# A two-helix minibinder against a Streptomyces UDP binding domain

Target, a UDP binding domain-containing protein from an unclassified Streptomyces: MVDLAREQVGGNLGGQRITIWGAAFKPDTDDIRDSPALVVAQRLHELGASVTVTDPQALDNARKLHPELDYVDDPIAAVQDADLLLHLTEWPQFSHVDPHRLAARTAIPRVVDGRGTLDPVTWREAGWTFCVLGRP

Starting binder, 70 residues: SNSNRNATLIALAAIVAIIMIEELEKILRRIEENGGGGDEEDEEYRRELERELETLRRFLAELRRELRDQ

Co-folded model of the target and the binder:
């Protein structure tokens, strides 16, 4: 499956600028143990993507574990020139961001919501191509 | 266009789903090796992970069909 998906994007993820919203394993902690966000971030970087991570509390811990990734404190600044946004820790701060303002910062307004807490209607109306993991 | 069926978005979502499935499988194996605990909180956490894993597996099966139908 990964090989078929790689073929769709040109064999590797080089040239893809991917922003990850989340580093903690859940909101309201700086704990990164078993964090799906950081596992995804590290694996995408291994596949050749340029990965930027943002999180309200866990960036210091994330930077210690994965110093090879880029980290940005502001979730809006983090999507500058991004080709893809991945929402992987369901912080309320992320669902409060204005998706119109956010889309204007991206190169391509595409988002995968891995936690199911963003509103698909609002984001699509703001111009995002929107996918929720686990929901067609 | 910017539809949910954009082939690039579908491919990227599939890669993310596969990575998450592999991580959840690893966590569940670690829980099984530790005997599963036995208290209610450990069992609820395990069931949450199993539900998430099943959801992601079903989602991935749907994405495989979309990639093949292209």
């Amino acid at each position: 499956m990964v090989d078929l998906a790689r073929e769709q994007v040109g064999g590797n993820l080089g040239g893809q600028r991917i922003t990850i919203w989340g580093a903690a394993f859940k909101p309201d902690t700086d704990d990164i143990r078993d964090s799906p966000a950081l596992v995804v971030a590290q694996r995408l970087h291994e596949l050749g993507a340029s990965v930027t991570v943002t999180d309200p509390q866990a960036l210091d811990n994330a930077r210690k574990l994965h110093p090879e990734l880029d980290y940005v404190d502001d979730p809006i600044a983090a999507v500058q020139d991004a080709d893809l946004l991945l929402h992987l820790t369901e912080w309320p701060q992320f669902s409060h961001v204005d998706p119109h303002r956010l889309a204007a910062r991206t190169a391509i307004p595409r988002v995968v919501d891995g936690r199911g807490t963003l509103d698909p209607v609002t984001w699509r109306e703001a111009g995002w191509t929107f996918c929720v993991l686990g929901r067609p | 266009s910017n539809s949910n069926r954009n082939a690039t978005l579908i491919a990227l979502a599939a890669i993310v789903a596969i990575i998450m499935i592999e991580e959840l499988e690893k966590i569940l194996r670690r829980i099984e090796e530790n005997g599963g605990g036995g208290d209610e909180e450990d069992e609820e956490y395990r069931r949450e992970l199993e539900r998430e894993l099943e959801t992601l597996r079903r989602f991935l099966a749907e994405l495989r069909r979309e990639l093949r139908d292209q």

Binder helix 1 lay across a hydrophobic surface formed by target V9, V40, L84 and L86, running from target R110 to D34. Helix 2 covered target C131 to P136 and reached target R115.

All structures and binding outcomes here were predictions, untested by experiment. Each round altered the best design so far, and changes were carried forward only where stated. Changed residues belong to the binder, and their contact partners to the target.

## Helix 1 on the hydrophobic surface

Round 1 made N2D+L9N+A11H. N2 had no lasting contact, L9 lay against target R110, T129 and C131, and A11 against A5 and Q8. Under these changes, predicted affinity moved downward. N9 lost C131, H11 moved to V9, and the binder shifted. A polar side chain at 9 or extra bulk at 11 may have unseated the helix.

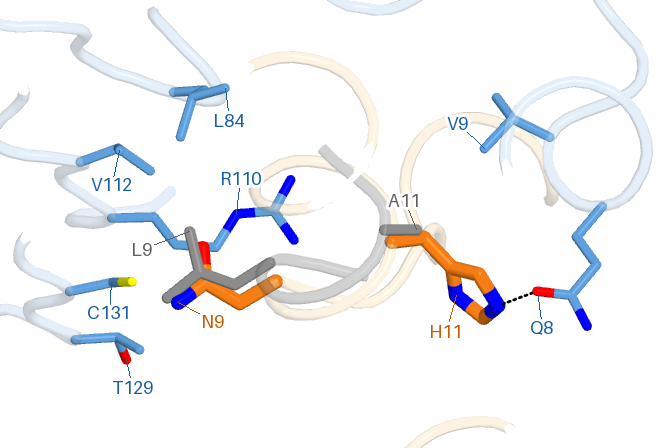
L9N and A11H near target V9, R110 and C131, with old side chains gray, new ones orange and target residues blue. Each close-up shows one of several predicted models, with close polar atoms joined by dashes; the text counts only contacts that most of the models share.

Round 2 tried A13S+I15V+R30F. A13 grazed target V112, C131 and L133, I15 rested on A5, and R30 formed a salt bridge with D34. Applied to the starting design, the set disfavored modelled binding. The bridge vanished and the shorter V15 scarcely reached A5; either loss could have been responsible.

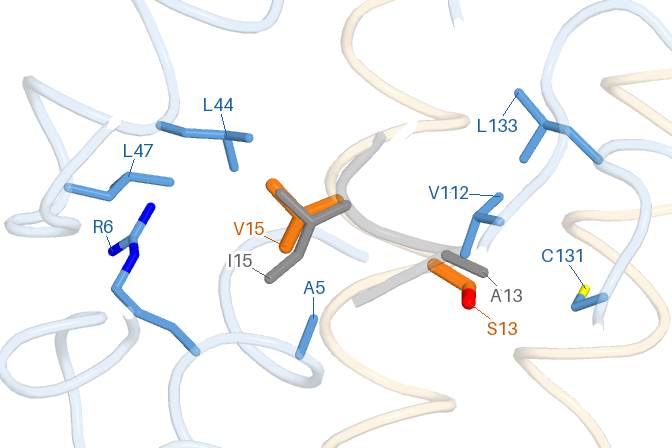
I15V and A13S near target A5, L44, V112 and L133.

Round 3 introduced L12T+A14L+I15M. L12 sat against target V9 and L84, A14 brushed M1 and A5, and I15 touched A5. The changes made the predicted interaction weaker. L14 gained A5 and M15 added L44, while T12 traded V9 for L86. Small, polar threonine probably filled this nonpolar spot less well.

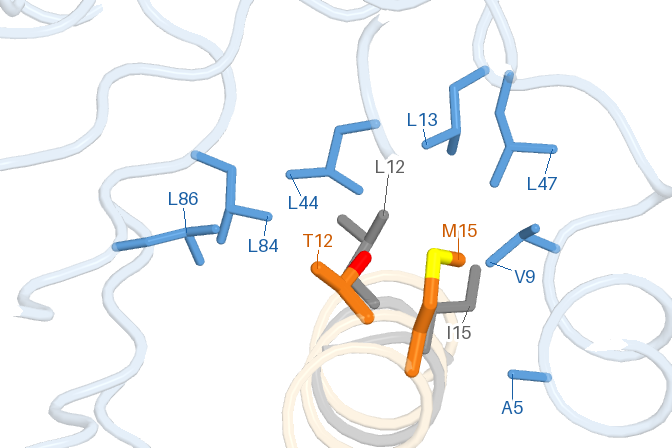
I15M and L12T near target V9, L44, L84 and L86.

## Helix 2 and the target's L133 loop

Round 4 made E40P+F59A+R64E. E40 had no stable partner, F59 spanned target C131 to R135, and R64 touched M1. The computed interaction benefited, and this became the best design so far. A59 kept only L133, which binder V16 and A17 now also reached. Removing the ring may have let helix 1 settle closer, although F59A was not tested alone.

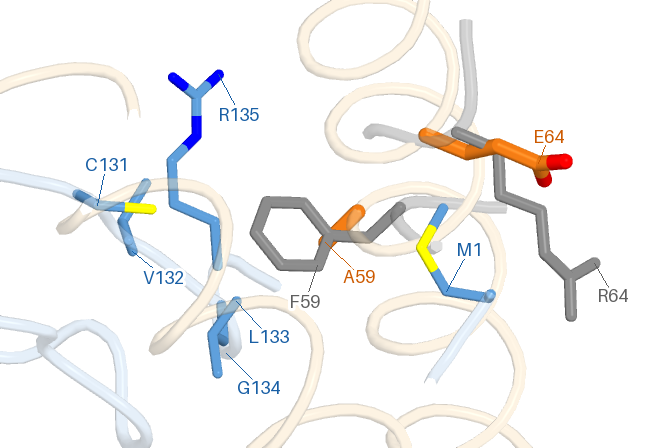
F59A and R64E beside target M1 and C131 to R135.

Round 5 evaluated E23S+E52R+A59F. E23 touched target V39 near the like-charged D34, E52 paired with R115, and A59 touched L133. This binder was predicted to bind more weakly than the best design so far. R52 put a positive charge beside R115, and with the ring restored, binder V16 lost L133. Repulsion, crowding or both could explain the result.

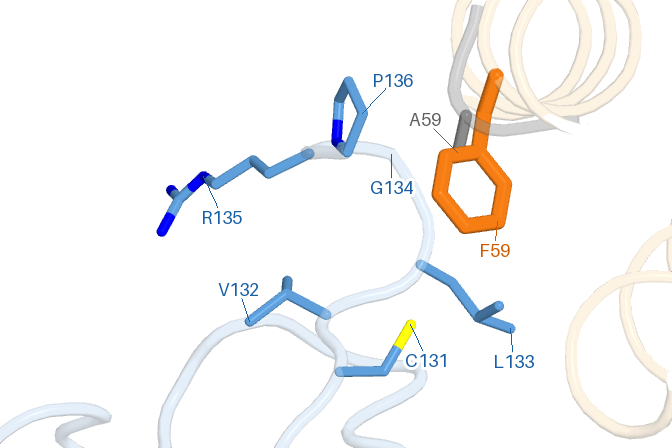
A59F against target C131 to P136.

Round 6 tried L9M+L56E. L9 contacted target R110, T129 and C131, while L56 leaned on L133. Expected affinity fell. M9 touched more of the target's strands, but E56 exchanged its L133 packing for a hydrogen bond to the G134 backbone. Placing a charge in a hydrophobic contact plausibly cost more than the new contacts returned.

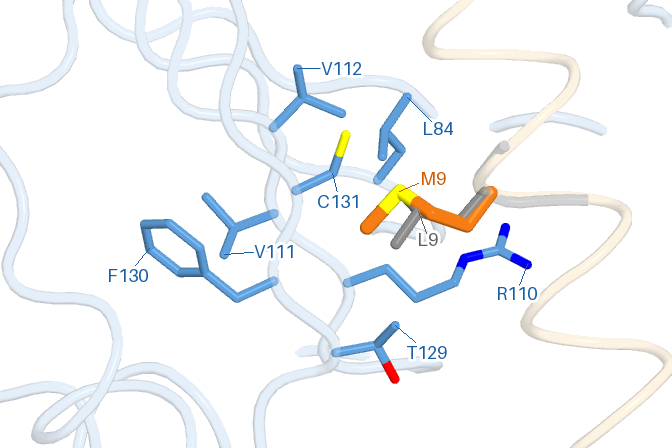
L9M among target L84, R110, V112 and C131.

## The target's helices and neighboring strands

Round 7 made I15P+E22D+E52S. I15 touched target A5, while E22 and E52 formed salt bridges with R43 and R115. The set was roughly binding-neutral in the prediction. The binder shifted, P15 met V9, N12 and L13, D22 bridged R6 and R43, and S52 lost contact. The new contacts may have offset the lost bridge and proline's usual cost in a helix.

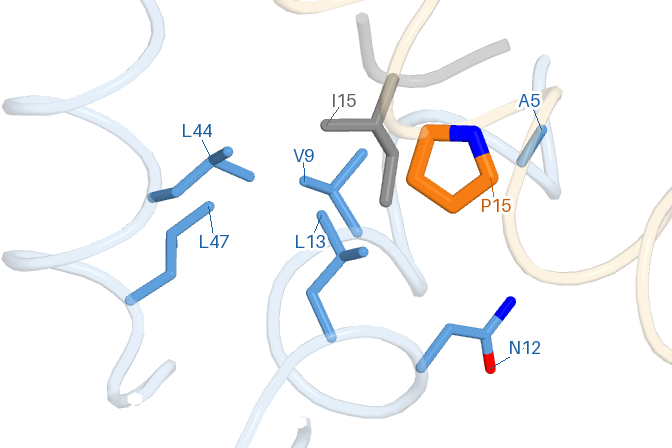
I15P near target A5, V9, N12 and L13.

Round 8 introduced L9Q+Y45T. L9 rested on target R110, T129 and C131, and Y45 skimmed D34. Relative to the best design so far, the modelled interaction was weaker. T45 made no lasting contact, and Q9 lost C131 as N9 had, suggesting that polar amides suited this strand surface poorly.

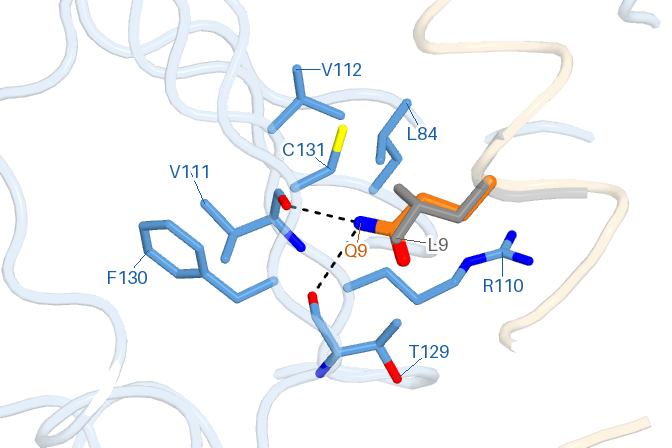
L9Q beside target R110, T129 and C131.

Round 9 tried A7R+G37A+D42G. Only A7 had a regular partner, target Q8. The predicted interaction was essentially unaffected. R7 added a hydrogen bond to Q8, perhaps worth little at an edge where water could compete.

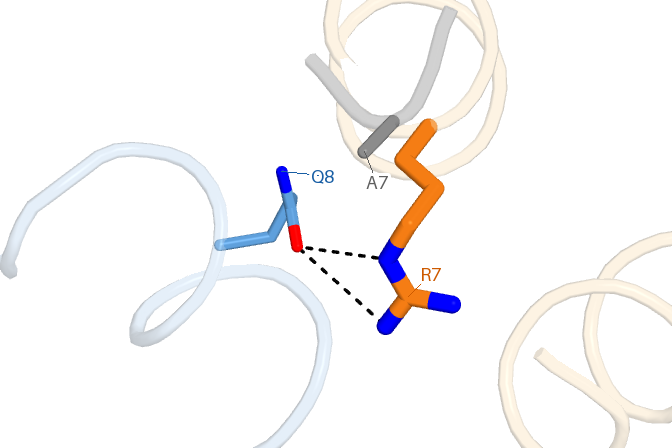
A7R beside target Q8.

Round 10 evaluated I19H+E52D+L63I. I19 nestled against target V39, V40 and R43, E52 bridged R115, and L63 grazed M1, C131 and L133. This binder was predicted to bind far more weakly. H19 lost both valines, D52 hardly reached R115, and binder E22 lost its bridge to R43. Losing hydrophobic packing and two salt bridges together probably explained the large drop.

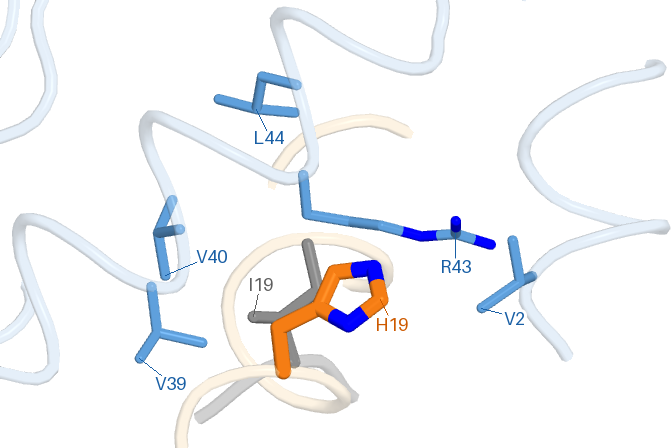
I19H near target V39, V40 and R43.

Round 11 made L12W+I27F+L56W. L12 touched target V9, L13 and L84, I27 touched D34, and L56 touched L133. Computed affinity moved downward. The rings kept those partners and W12 added target Q16 and I18, but binder A17 lost L133 and binder M20 lost L88. The bulk may have disturbed neighboring packing.

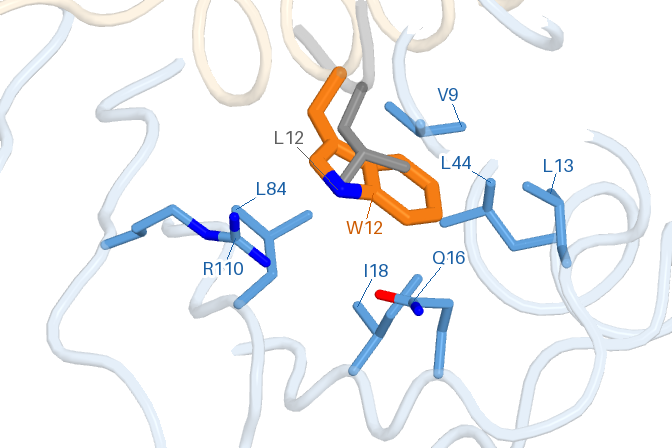
L12W among target V9, L13, Q16, I18 and L84.

## The target's D34 edge and V9 patch

Round 12 tried I27L+N34S. I27 lay against target D34, and binder N34 had no persistent contact. The pair left predicted binding about the same. L27 still touched D34, so the similar side chain apparently did the same job.

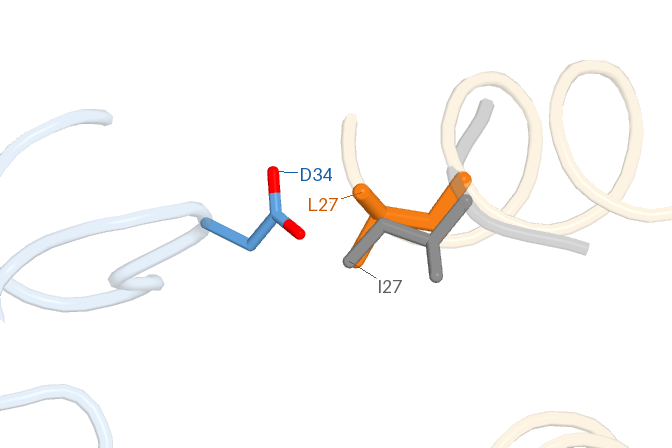
I27L beside target D34.

Round 13 introduced N6E+E23H+E52F. N6 brushed target T129, E23 touched V39 close to D34, and E52 bridged R115. The changes made the modelled interaction stronger and were carried forward. H23 hydrogen-bonded to the D34 backbone and fitted against D34, P36 and V39, while F52 lay along R115. Relief of charge repulsion and the new packing both plausibly helped, though their shares could not be separated.

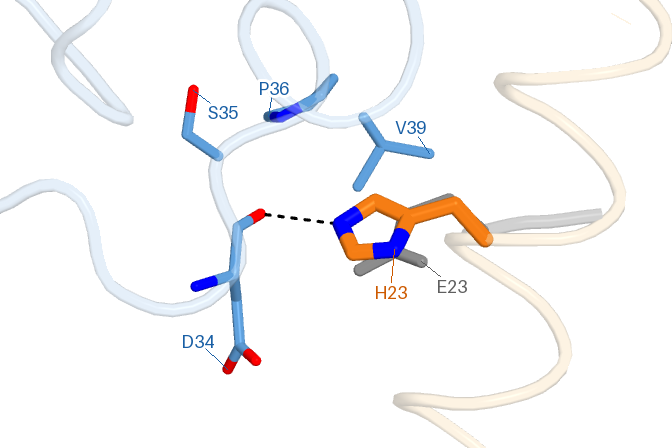
E23H near target D34, P36 and V39.

Round 14 made L12M+I19V. L12 contacted target V9 and L84, and I19 contacted V39, V40 and R43. The computed interaction was largely unaffected. These contacts survived and M12 added L13, suggesting that both positions tolerated nonpolar side chains of similar size.

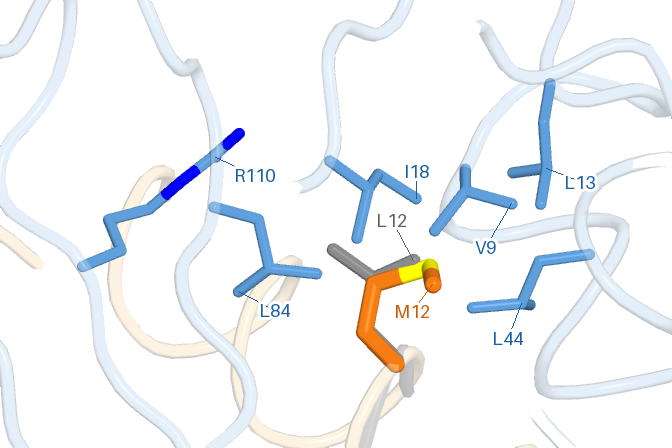
L12M among target V9, L13 and L84.

Round 15 evaluated L12E+A17P+F52I. L12 sat on target V9 and L84, A17 on L133, and F52 on R115. This binder was expected to bind far more weakly than the best design so far. E12 left its hydrophobic partners for a salt bridge with R110, I52 lost R115, and binder L9 and A11 also lost contacts. P17 kept L133, but a mid-helix proline and a charge at 12 likely disrupted the seating of helix 1.

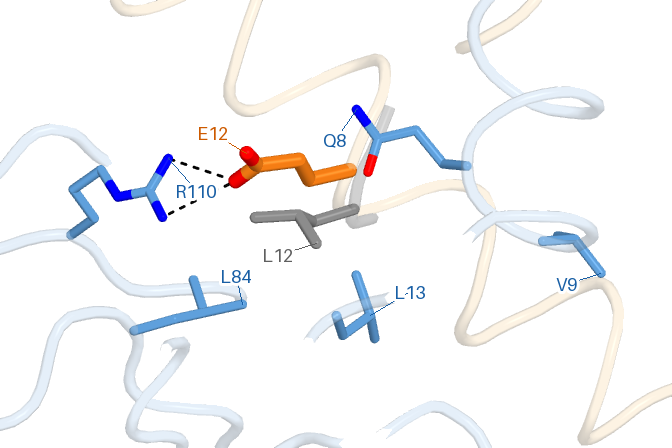
L12E near target V9, L84 and R110.

Round 16 tried H23R+I31V+F52D. H23 held the target's D34 backbone and touched P36 and V39, I31 had no regular partner, and F52 lay on R115. Predicted affinity declined. R23 and D52 formed salt bridges with D34 and R115, which apparently did not replace the backbone hydrogen bond and ring packing.

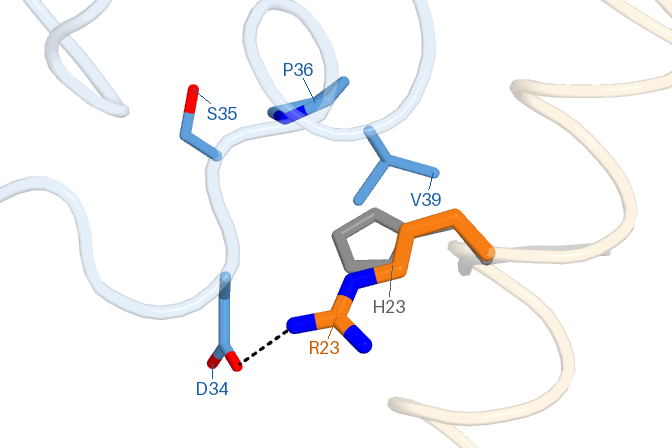
H23R near target D34, P36 and V39.

## The target's F25 loop and helical flank

Round 17 made A11V+I18V+L49H. A11 touched target A5 and Q8, I18 touched V2, and L49 touched F25. The set was about neutral for modelled binding. Each replacement kept the same partners, which probably explained the tolerance.

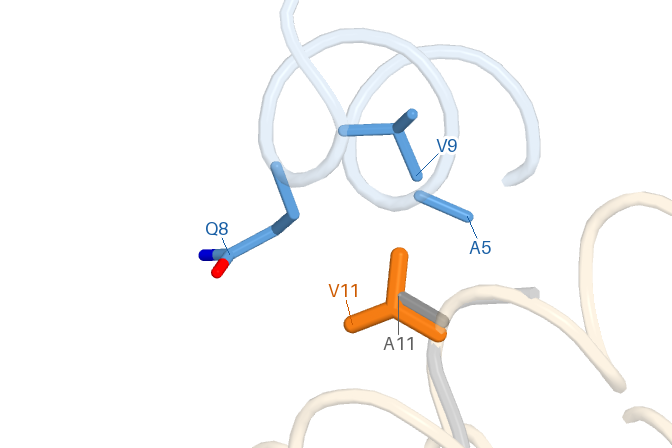
A11V beside target A5, Q8 and V9.

Round 18 introduced I15L+Y45K. By then I15 only grazed target A5 and L44, and Y45 rested on F25. The pair made the predicted interaction stronger and was kept. L15 settled against L44, while K45 retained F25 and added a salt bridge with D34. Lysine's long chain and charged tip seemed to suit these two partners, but either change could have supplied the gain.

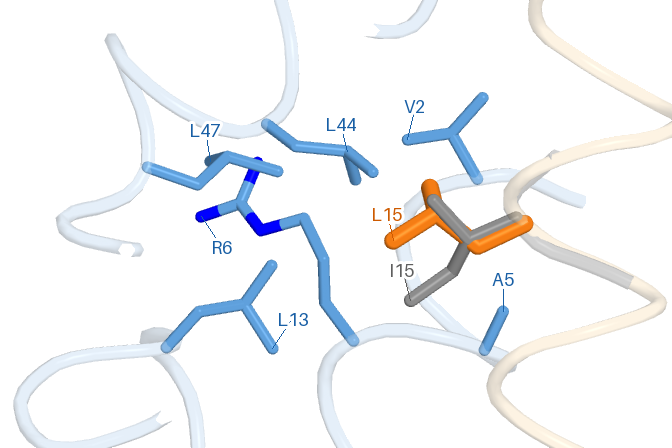
I15L near target A5, L44 and L47.

Round 19 tried I18V+L24A+L56M. I18 contacted target M1 and V2, L24 skimmed P36, and L56 touched L133. The computed interaction suffered. V18 and M56 kept their partners, A24 lost its slight contact, and binder L49 lost F25. These small differences did not clearly explain the result.

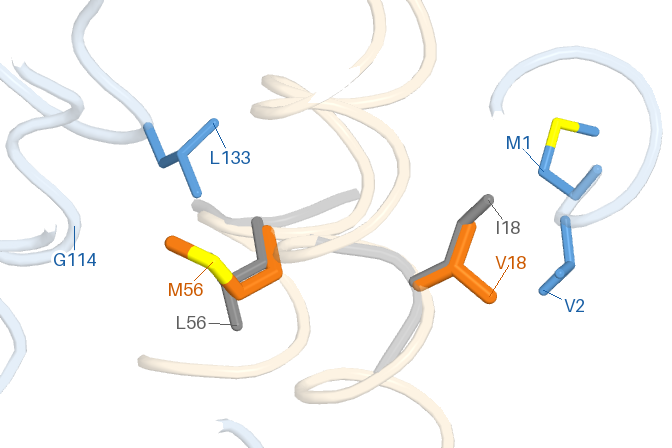
I18V and L56M near target M1, V2 and L133.

## The whole interface

The best design overall came from round 18. It combined E40P+F59A+R64E, N6E+E23H+E52F and I15L+Y45K, had a confidently modelled interface, and was predicted to bind far better than the start.

Its sequence: SNSNREATLIALAALVAIIMIEHLEKILRRIEENGGGGDPEDEEKRRELERFLETLRRALAELERELRDQ

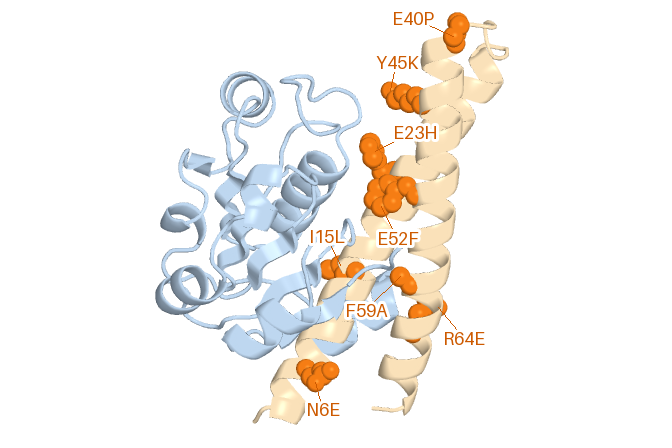
The final complex, with the target pale blue, the binder pale orange and side chains that differ from the start as orange spheres.

The predictions favored a medium-sized aliphatic face on helix 1: binder L9 on the target strands around C131, leucine or methionine at 12 against V9 and L84, L15 against L44, and isoleucine or valine at 19 against V39 and V40. Binder V16 and M20 completed that face but were never varied. Beside target L133, the better designs had binder L56 and a small A59.

At the polar edge, the predictions favored side chains that also packed: binder H23 at the target's D34 backbone, K45 between F25 and D34, and F52 along R115, with binder R30 keeping its bridge to D34.

They disfavored designs with polar or charged residues at binder positions 9, 12, 19 or 56, large rings at 12, 56 or 59, or like charges facing target D34 and R115. New salt bridges did not appear to repay lost packing. Because every round combined changes, these preferences for single positions remained inferences.